The binder covered a surface of a DUF503 domain-containing protein from Eubacteriales where a helix runs beside a beta strand. Hydrophobic side chains lined the seam between them, and a glutamate sat at the start of the strand. The binder was a nanobody, numbered here sequentially along its chain.

Target sequence: MVIAAVEIKLYLPWVHSLKEKRMAVKSVLQKTQHHFHVSAAEVDYQEVQQSAAIAFAVVTCTVGQANQVLQNIMDYVQAHTQAEITNIDRVIY

Starting nanobody: EVQLVESGGGLVQPGGSLRLSCVGSGRTEDINKMGWYRQAPGQEPEFLARIRKDGSIRYADSVKGRFTISRDLAKSTVYLQMDYLKPEDTAVYYCNALDLALFSVAWGQGTQVTVSS

Co-folded model of the target and the binder:
């Protein structure tokens, strides 16, 4: 059993309110979660107007499968948000 | 992996100009985007500009019209031309590079820009 997660720090330069930030973050989080059927959450910077951290987790049979799913997630996130990715942390158990 | 080195910072008078350079080495052909950020003492880092692999550019509203990002692909270098500098532009300026295939963001060590009379 392999458990893999990725945490992505986002910067949203066009955002002028917490409400606007929450909507943009929720959009990419939900689209990604539904597209891949994975566990997803906003995990940090909830009260910071132009920053967010989102995370995704998967269970697979192999490390190779885990890395491929995480890579597909990263490609999807970049394609479906205008936010700038400023940090990525990957963990595999 | 990519290594980034910024240069071109210094002391300049208000209304002056500076051109920053960010030279990349190592795995530069697979970089998805490169960007410029700055951080003043005691403040959160601020996004300034970025250029994606396809050439698309975005600027922060605070610097639009004064700062220009550009690149030289042959030299693996990204530039930030900064015009009409103000005291509030004083900060350490950083470049970064996103490499999705390696799950990584590389950051340079930064270059100091000081705008003062």
């Amino acid at each position: 059993m392999v458990i893999a997660a990725v945490e992505i720090k986002l910067y949203l330069p066009w955002v002028h309110s917490l409400k606007e930030k929450r909507m943009a973050v929720k959009s990419v989080l939900q689209k990604t979660q539904h597209h891949f059927h994975v566990s997803a959450a906003e995990v940090d910077y909830q009260e910071v107007q132009q920053s967010a951290a989102i995370a995704f987790a998967v269970v697979t049979c192999t490390v190779g499968q885990a890395n491929q799913v995480l890579q597909n997630i990263m490609d999807y996130v970049q394609a479906h948000t205008q936010a700038e990715i400023t940090n990525i942390d990957r963990v595999i158990y | 992996e990519v290594q980034l080195v910024e240069s071109g910072g210094g002391l300049v008078q208000p209304g002056g100009s500076l051109r920053l350079s960010c030279v990349g080495s190592g795995r530069t052909e697979d970089i998805n985007k490169m960007g410029w950020y700055r951080q003043a003492p005691g403040q959160e880092p601020e996004f300034l500009a970025r250029i994606r692999k396809d050439g698309s550019i975005r600027y922060a509203d605070s610097v639009k019209g004064r700062f220009t990002i550009s690149r030289d692909l042959a030299k693996s270098t990204v530039y930030l031309q900064m015009d009409y500098l103000k005291p509030e532009d004083t900060a350490v300026y950083y470049c970064n590079a996103l490499d999705l295939a390696l799950f990584s963001v590389a950051w340079g060590q930064g270059t100091q820009v000081t705008v003062s009379s």

At the start, the nanobody's CDR3 lay across the target's helix (L70, Q71, M74, Q78) and strand (I85 to I88, R90). CDR1 and CDR2 met target Q82 and E84, while framework residues covered target Y11, P13 and T86. All structures and binding effects described here came from computation, and none was measured. Each candidate was made from and compared with the template, meaning the best design up to that point.

## Candidate 1: N32Y and A101H

N32 in CDR1 only grazed target Q78, and A101 in CDR3 did the same to target Q71. Enlarging both was predicted to weaken binding greatly. Y32 settled against Q78, while H101 remained marginal to Q71. The added contact did not explain the loss, and neither mutation could be blamed individually.

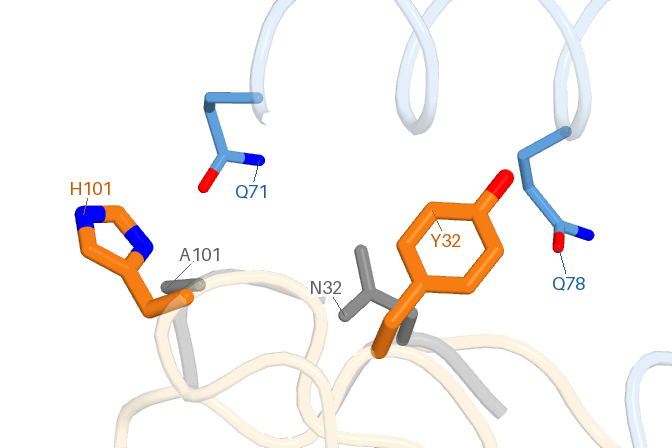
N32Y and A101H near target Q71 and Q78, with old side chains in gray, new ones in orange and target residues in blue. Each close-up shows one of several predicted models, with close polar atoms joined by dashes; a bond that most other predictions lack is treated as absent in the text.

## Candidate 2: R50Q and F103Y

R50 in CDR2 formed a salt bridge with target E84, and F103 in CDR3 nestled among target L70, Q71, M74, I88 and R90. The predicted effect of changing both was strongly negative. No reliable complex emerged. Losing the charge pair could have been costly, as could pushing a hydroxyl into a largely hydrophobic pocket.

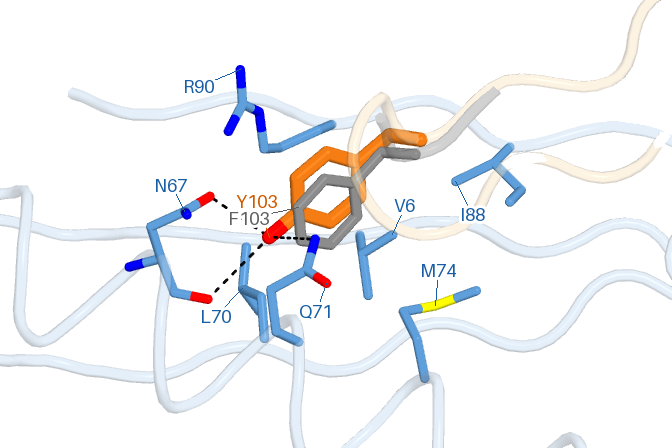
F103Y with target L70, Q71, M74, I88 and R90.

## Candidate 3: V105I

V105 in CDR3 lay along the target strand from I85 to I88. One extra carbon here was predicted to impair binding. I105 kept only T86 and N87, and nanobody W107 lost its hydrogen bond to the T86 backbone. Nanobody K33 and R52 gained hydrogen bonds to the target backbone elsewhere, suggesting that the larger side chain had shifted the binder out of its close fit on the strand.

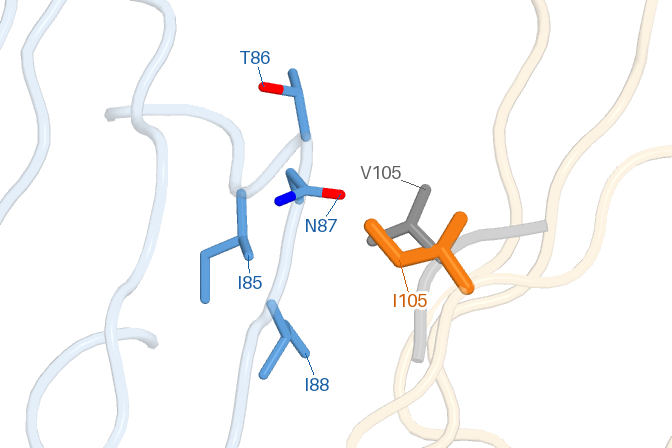
V105I beside target I85, T86, N87 and I88.

## Candidate 4: N32H and L100G

N32 made only glancing contact with target Q78. L100 in CDR3 rested against target M74 and Q78, and its backbone hydrogen-bonded to Q71. Together, the mutations were predicted to weaken binding severely, and the nanobody could not be placed with confidence. Glycine would remove the hydrophobic cover from the helix and loosen the loop, though H32 may also have contributed.

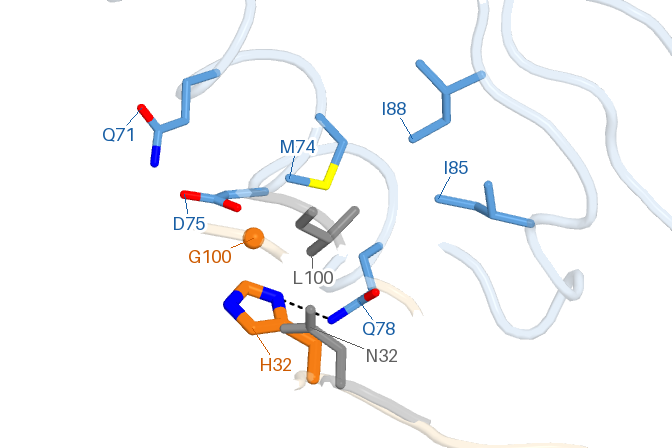
L100G and N32H with target Q71, M74, D75 and Q78.

## Candidate 5: K33F

K33 in CDR1 made a salt bridge with target E84. With phenylalanine in its place, the predicted effect was negative. F33 reached target I85, but nanobody L98 moved from I85 to I88, L100 lost its hydrogen bond to Q71, and F103 left M74. Despite new hydrogen bonds to target Q78, the bulky ring seemed to have displaced CDR3.

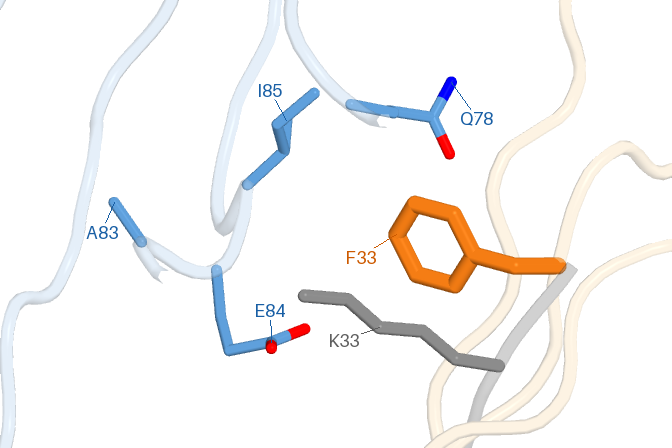
K33F near target Q78, E84 and I85.

## Candidate 6: D30S

D30 in CDR1 had no lasting contact with the target. Serine here was predicted to strengthen binding, and this candidate became the template. S30 also stayed clear of the target, so the contacts offered no explanation. A change in loop conformation or the removal of negative charge may have helped.

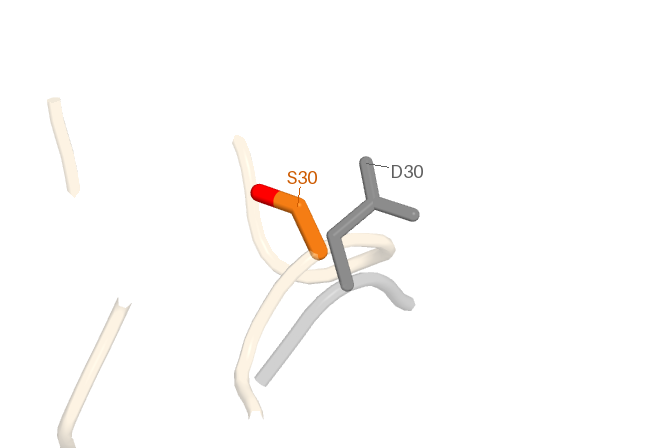
D30S, with no target residue close enough to be drawn.

## Candidate 7: F103M

F103 filled the pocket formed by target L70, Q71, M74, I88 and R90. Methionine left predicted binding essentially unchanged, and the template kept its phenylalanine. M103 lost I88 but held the other contacts. A long, flexible hydrophobic chain could apparently do much of the ring's work.

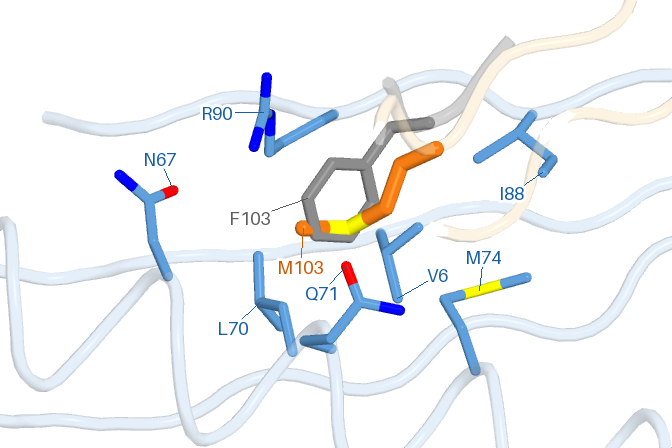
F103M among target L70, Q71, M74, I88 and R90.

## Candidate 8: K33M and V105I

K33 paired with target E84, and V105 spanned target I85 to I88. This combination was predicted to impair binding. M33 only brushed Q78 and E84. I105 kept valine's contacts this time, but the hydrogen bonds from nanobody W107 to T86 and from L100 to Q71 disappeared. V105I alone had also broken the first of these, so it probably bore part of the cost.

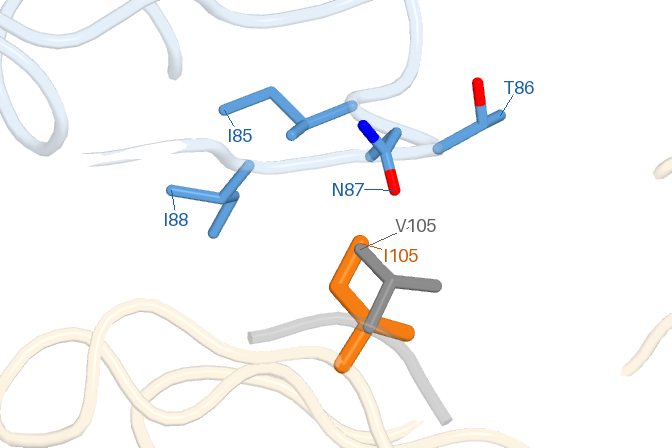
V105I along target I85, T86, N87 and I88.

## Candidate 9: L98S

L98 in CDR3 leaned against target I85. Shortening it to serine was predicted to weaken binding. S98 no longer reached the target, and a new hydrogen bond between nanobody N32 and target Q78 did not compensate. The leucine had probably been useful for shielding the isoleucine from water.

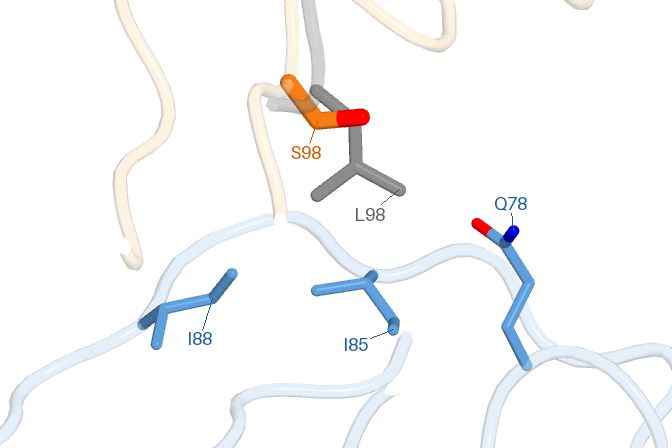
L98S near target Q78, I85 and I88.

## Candidate 10: K33M and R50Y

K33 and R50 each formed a salt bridge with target E84. When both were replaced, the predicted effect was strongly negative, with no dependable binding arrangement. Stripping both positive charges from around the glutamate was a plausible cause, although the bulk of tyrosine could also have interfered.

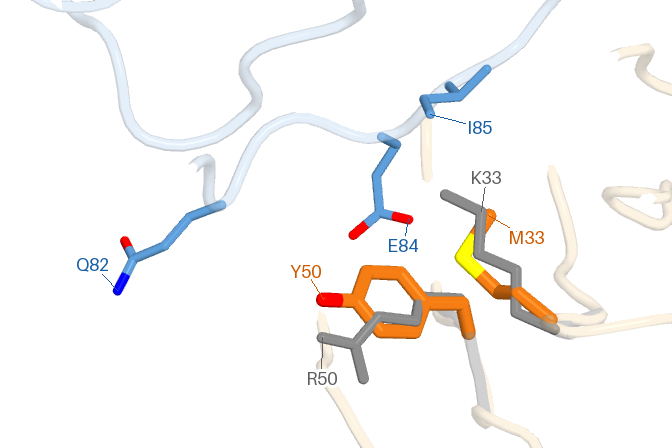
K33M and R50Y laid onto the template's pose, with target Q82, E84 and I85.

## Candidate 11: L100K and V105L

L100 covered target M74 and Q78 and hydrogen-bonded to Q71 through its backbone, while V105 followed target I85 to I88. The pair was predicted to impair binding heavily. K100 gained a salt bridge with D75 but lost the Q71 hydrogen bond, and L105 retained only I85 and T86. Nanobody F103 also lost I88, F47 lost P13, and W107 lost its bond to T86. New polar contacts apparently could not repay such a widely disturbed fit.

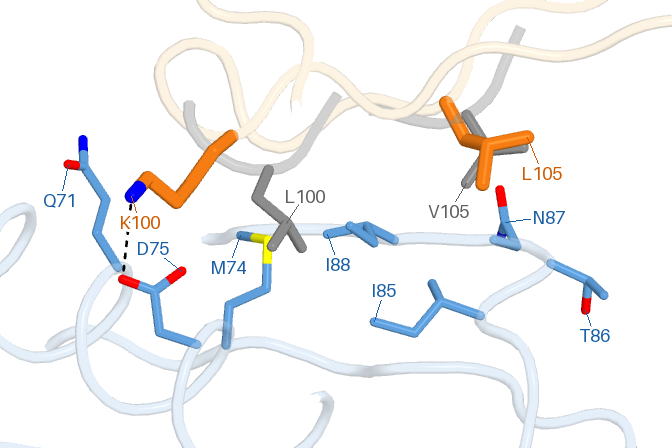
L100K and V105L with target Q71, M74, D75 and I85 to I88.

## Candidate 12: R50E

R50 lay against target E84 and balanced its charge. Reversing that charge was predicted to weaken binding. E50 sat close to E84, where the carboxylates would be expected to repel. Nanobody Y37 picked up a hydrogen bond to E84, which may have softened the loss.

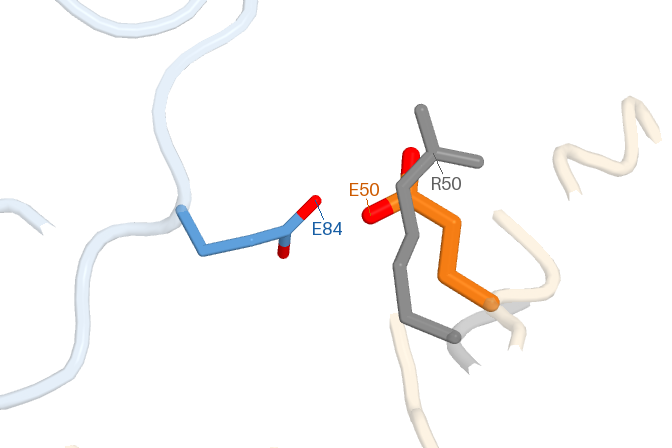
R50E next to target E84.

## Candidate 13: R58K and D99S

In the template, R58 in CDR2 touched target Q82, hydrogen-bonded to its backbone and formed a salt bridge with E84. D99 in CDR3 had no regular partner on the target. The predicted effect was positive, and both mutations joined D30S in the template. K58 only skimmed Q82 and E84, and S99 remained out of contact, so the gain was not visible in the contacts. Removing another acid might have helped, but the mutations were never tested separately.

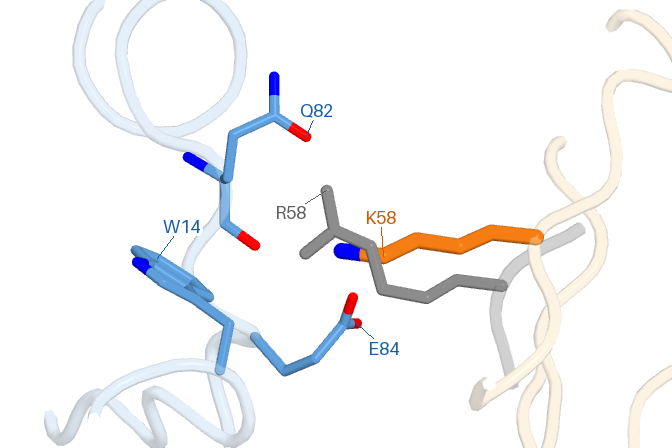
R58K near target W14, Q82 and E84.

## Candidate 14: F103H and S104R

F103 occupied the pocket around target L70, M74 and I88, while its neighbor S104 only grazed I88. These mutations were predicted to weaken binding sharply, and the complex could not be modelled reliably. Histidine may have been too polar for the pocket, or arginine too large for the adjoining position.

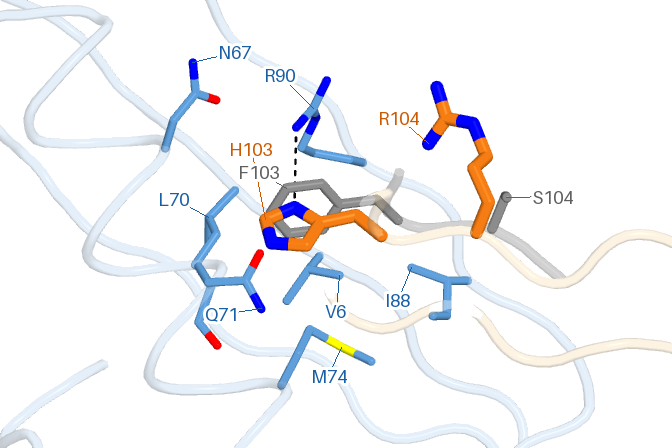
F103H and S104R with target L70, Q71, M74, I88 and R90.

## Candidate 15: S104E and V105L

S104 sat at the edge of target I88, and V105 lay on the strand from I85 to I88. The predicted effect was again strongly negative, leaving the nanobody's position uncertain. Every earlier enlargement of V105 had accompanied a loss, so leucine was suspect, but a charge beside hydrophobic I88 could have mattered too.

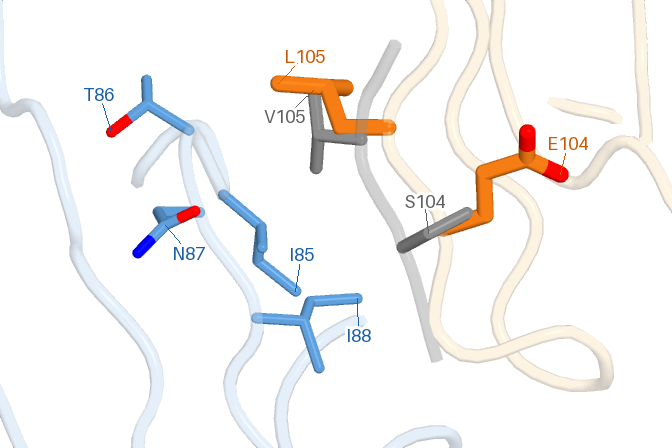
V105L and S104E beside target I85, T86, N87 and I88.

## Candidate 16: L100A and F103S

L100 and F103 both contacted target Q71 and M74, with L100 extending to Q78 and F103 to L70, I88 and R90. Shrinking both was predicted to impair binding severely. No convincing complex was found, probably because most of the hydrophobic surface facing the helix had gone.

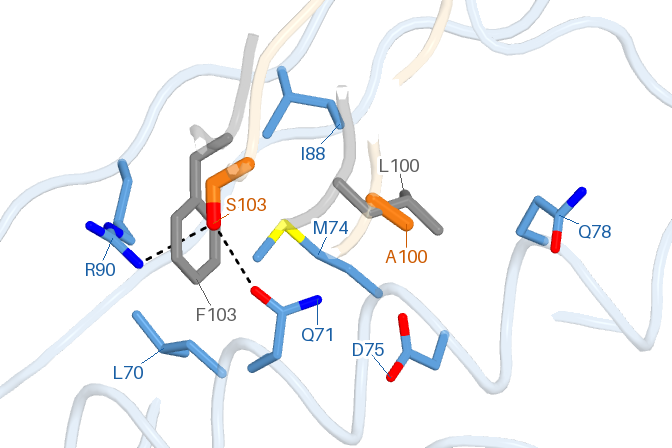
F103S and L100A with target L70, Q71, M74, Q78 and I88.

## Candidate 17: E29G and K33G

E29 in CDR1 made no persistent target contact, whereas K33 had its salt bridge with target E84. Glycine at both positions was predicted to improve binding, and both were carried into the template. Neither glycine engaged the target, so the K33 salt bridge was dispensable in this combination. The earlier losses with phenylalanine and methionine at 33 may therefore have owed more to hydrophobic bulk or accompanying mutations than to missing charge. CDR1 perhaps relaxed, but neither glycine could take the credit alone.

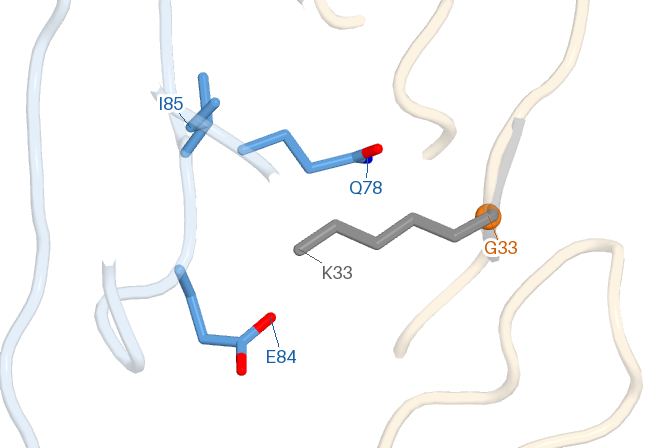
K33G near target Q78, E84 and I85.

## Candidate 18: F103L

F103 still contacted target L70, Q71, M74, I88 and R90. Leucine was predicted to weaken binding greatly. L103 lost I88, just as methionine had without penalty, so that alone was an unlikely cause. This time nanobody L100 also lost its hydrogen bond to Q71 and came against D75. The shorter, branched side chain may have seated the loop differently on the helix.

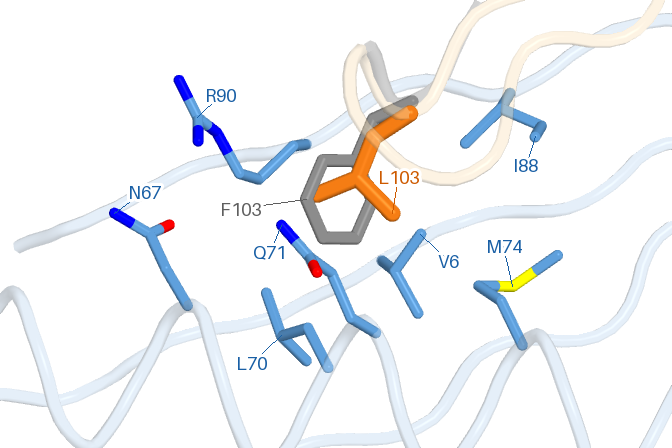
F103L among target L70, Q71, M74, I88 and R90.

## Candidate 19: S104A

S104 had only slight contact with target I88. Removing its hydroxyl was predicted to impair binding drastically, and no trustworthy complex resulted. So light a contact could not account for this. The serine may have supported the shape of CDR3, which would also fit the losses in the candidates carrying arginine or glutamate here.

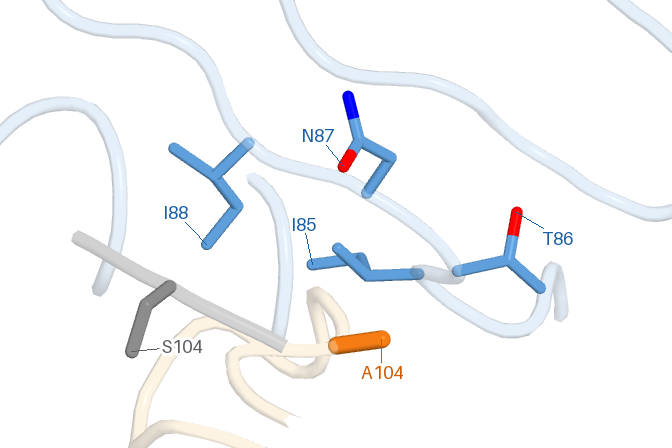
S104A laid onto the template's pose, with target I85, T86, N87 and I88.

## The resulting design

Candidate 17 was the best overall, carrying E29G, D30S, K33G, R58K and D99S. It was predicted to bind far more strongly than the starting nanobody, and its interface was modelled with confidence. In this model, K58 did form a hydrogen bond to the target Q82 backbone and a salt bridge with E84, and the backbone of nanobody P45 hydrogen-bonded to target Y11.

Final nanobody: EVQLVESGGGLVQPGGSLRLSCVGSGRTGSINGMGWYRQAPGQEPEFLARIRKDGSIKYADSVKGRFTISRDLAKSTVYLQMDYLKPEDTAVYYCNALSLALFSVAWGQGTQVTVSS

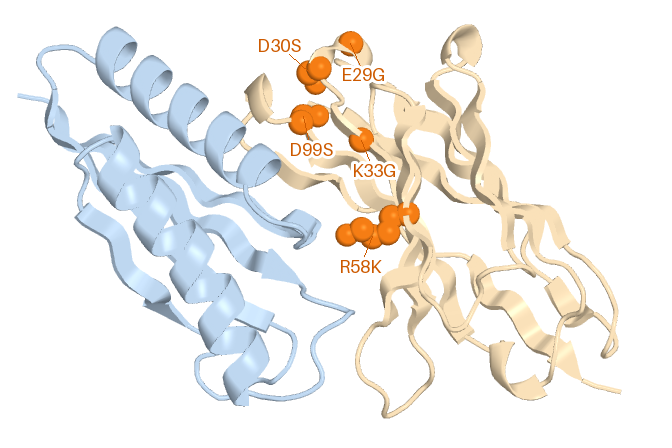
The final complex, with the target in pale blue, the nanobody in pale orange and the side chains that differ from the start as orange spheres.

## What this target wants

The predictions favored a closely fitted, hydrophobic CDR3. They preferred leucine at 98 against target I85, leucine at 100 over M74 and Q78 with its backbone bonded to Q71, and phenylalanine or methionine at 103 in the pocket by L70 and M74. Serine was favored at 104, and compact valine at 105, where it left W107 able to bond to the target T86 backbone. Framework Y37 and F47, never mutated, supplied aromatic cover for target Y11, P13 and T86.

Around target E84, the predictions favored positive charge from R50, with lysine suitable at 58. Every predicted gain included replacing an acidic residue outside the contact surface with a small neutral one, at 29, 30 or 99, though only D30S was tested alone.

The changes to avoid, by these predictions, were an acid facing E84, large hydrophobic residues at 33, anything bigger than valine at 105, leucine at 103, and loss of the serine at 104. Polar residues at 103 and replacements at 32 or 100 also fared badly, though only in combinations. New contacts generally did not pay when they came at the expense of CDR3's fit across the helix and strand.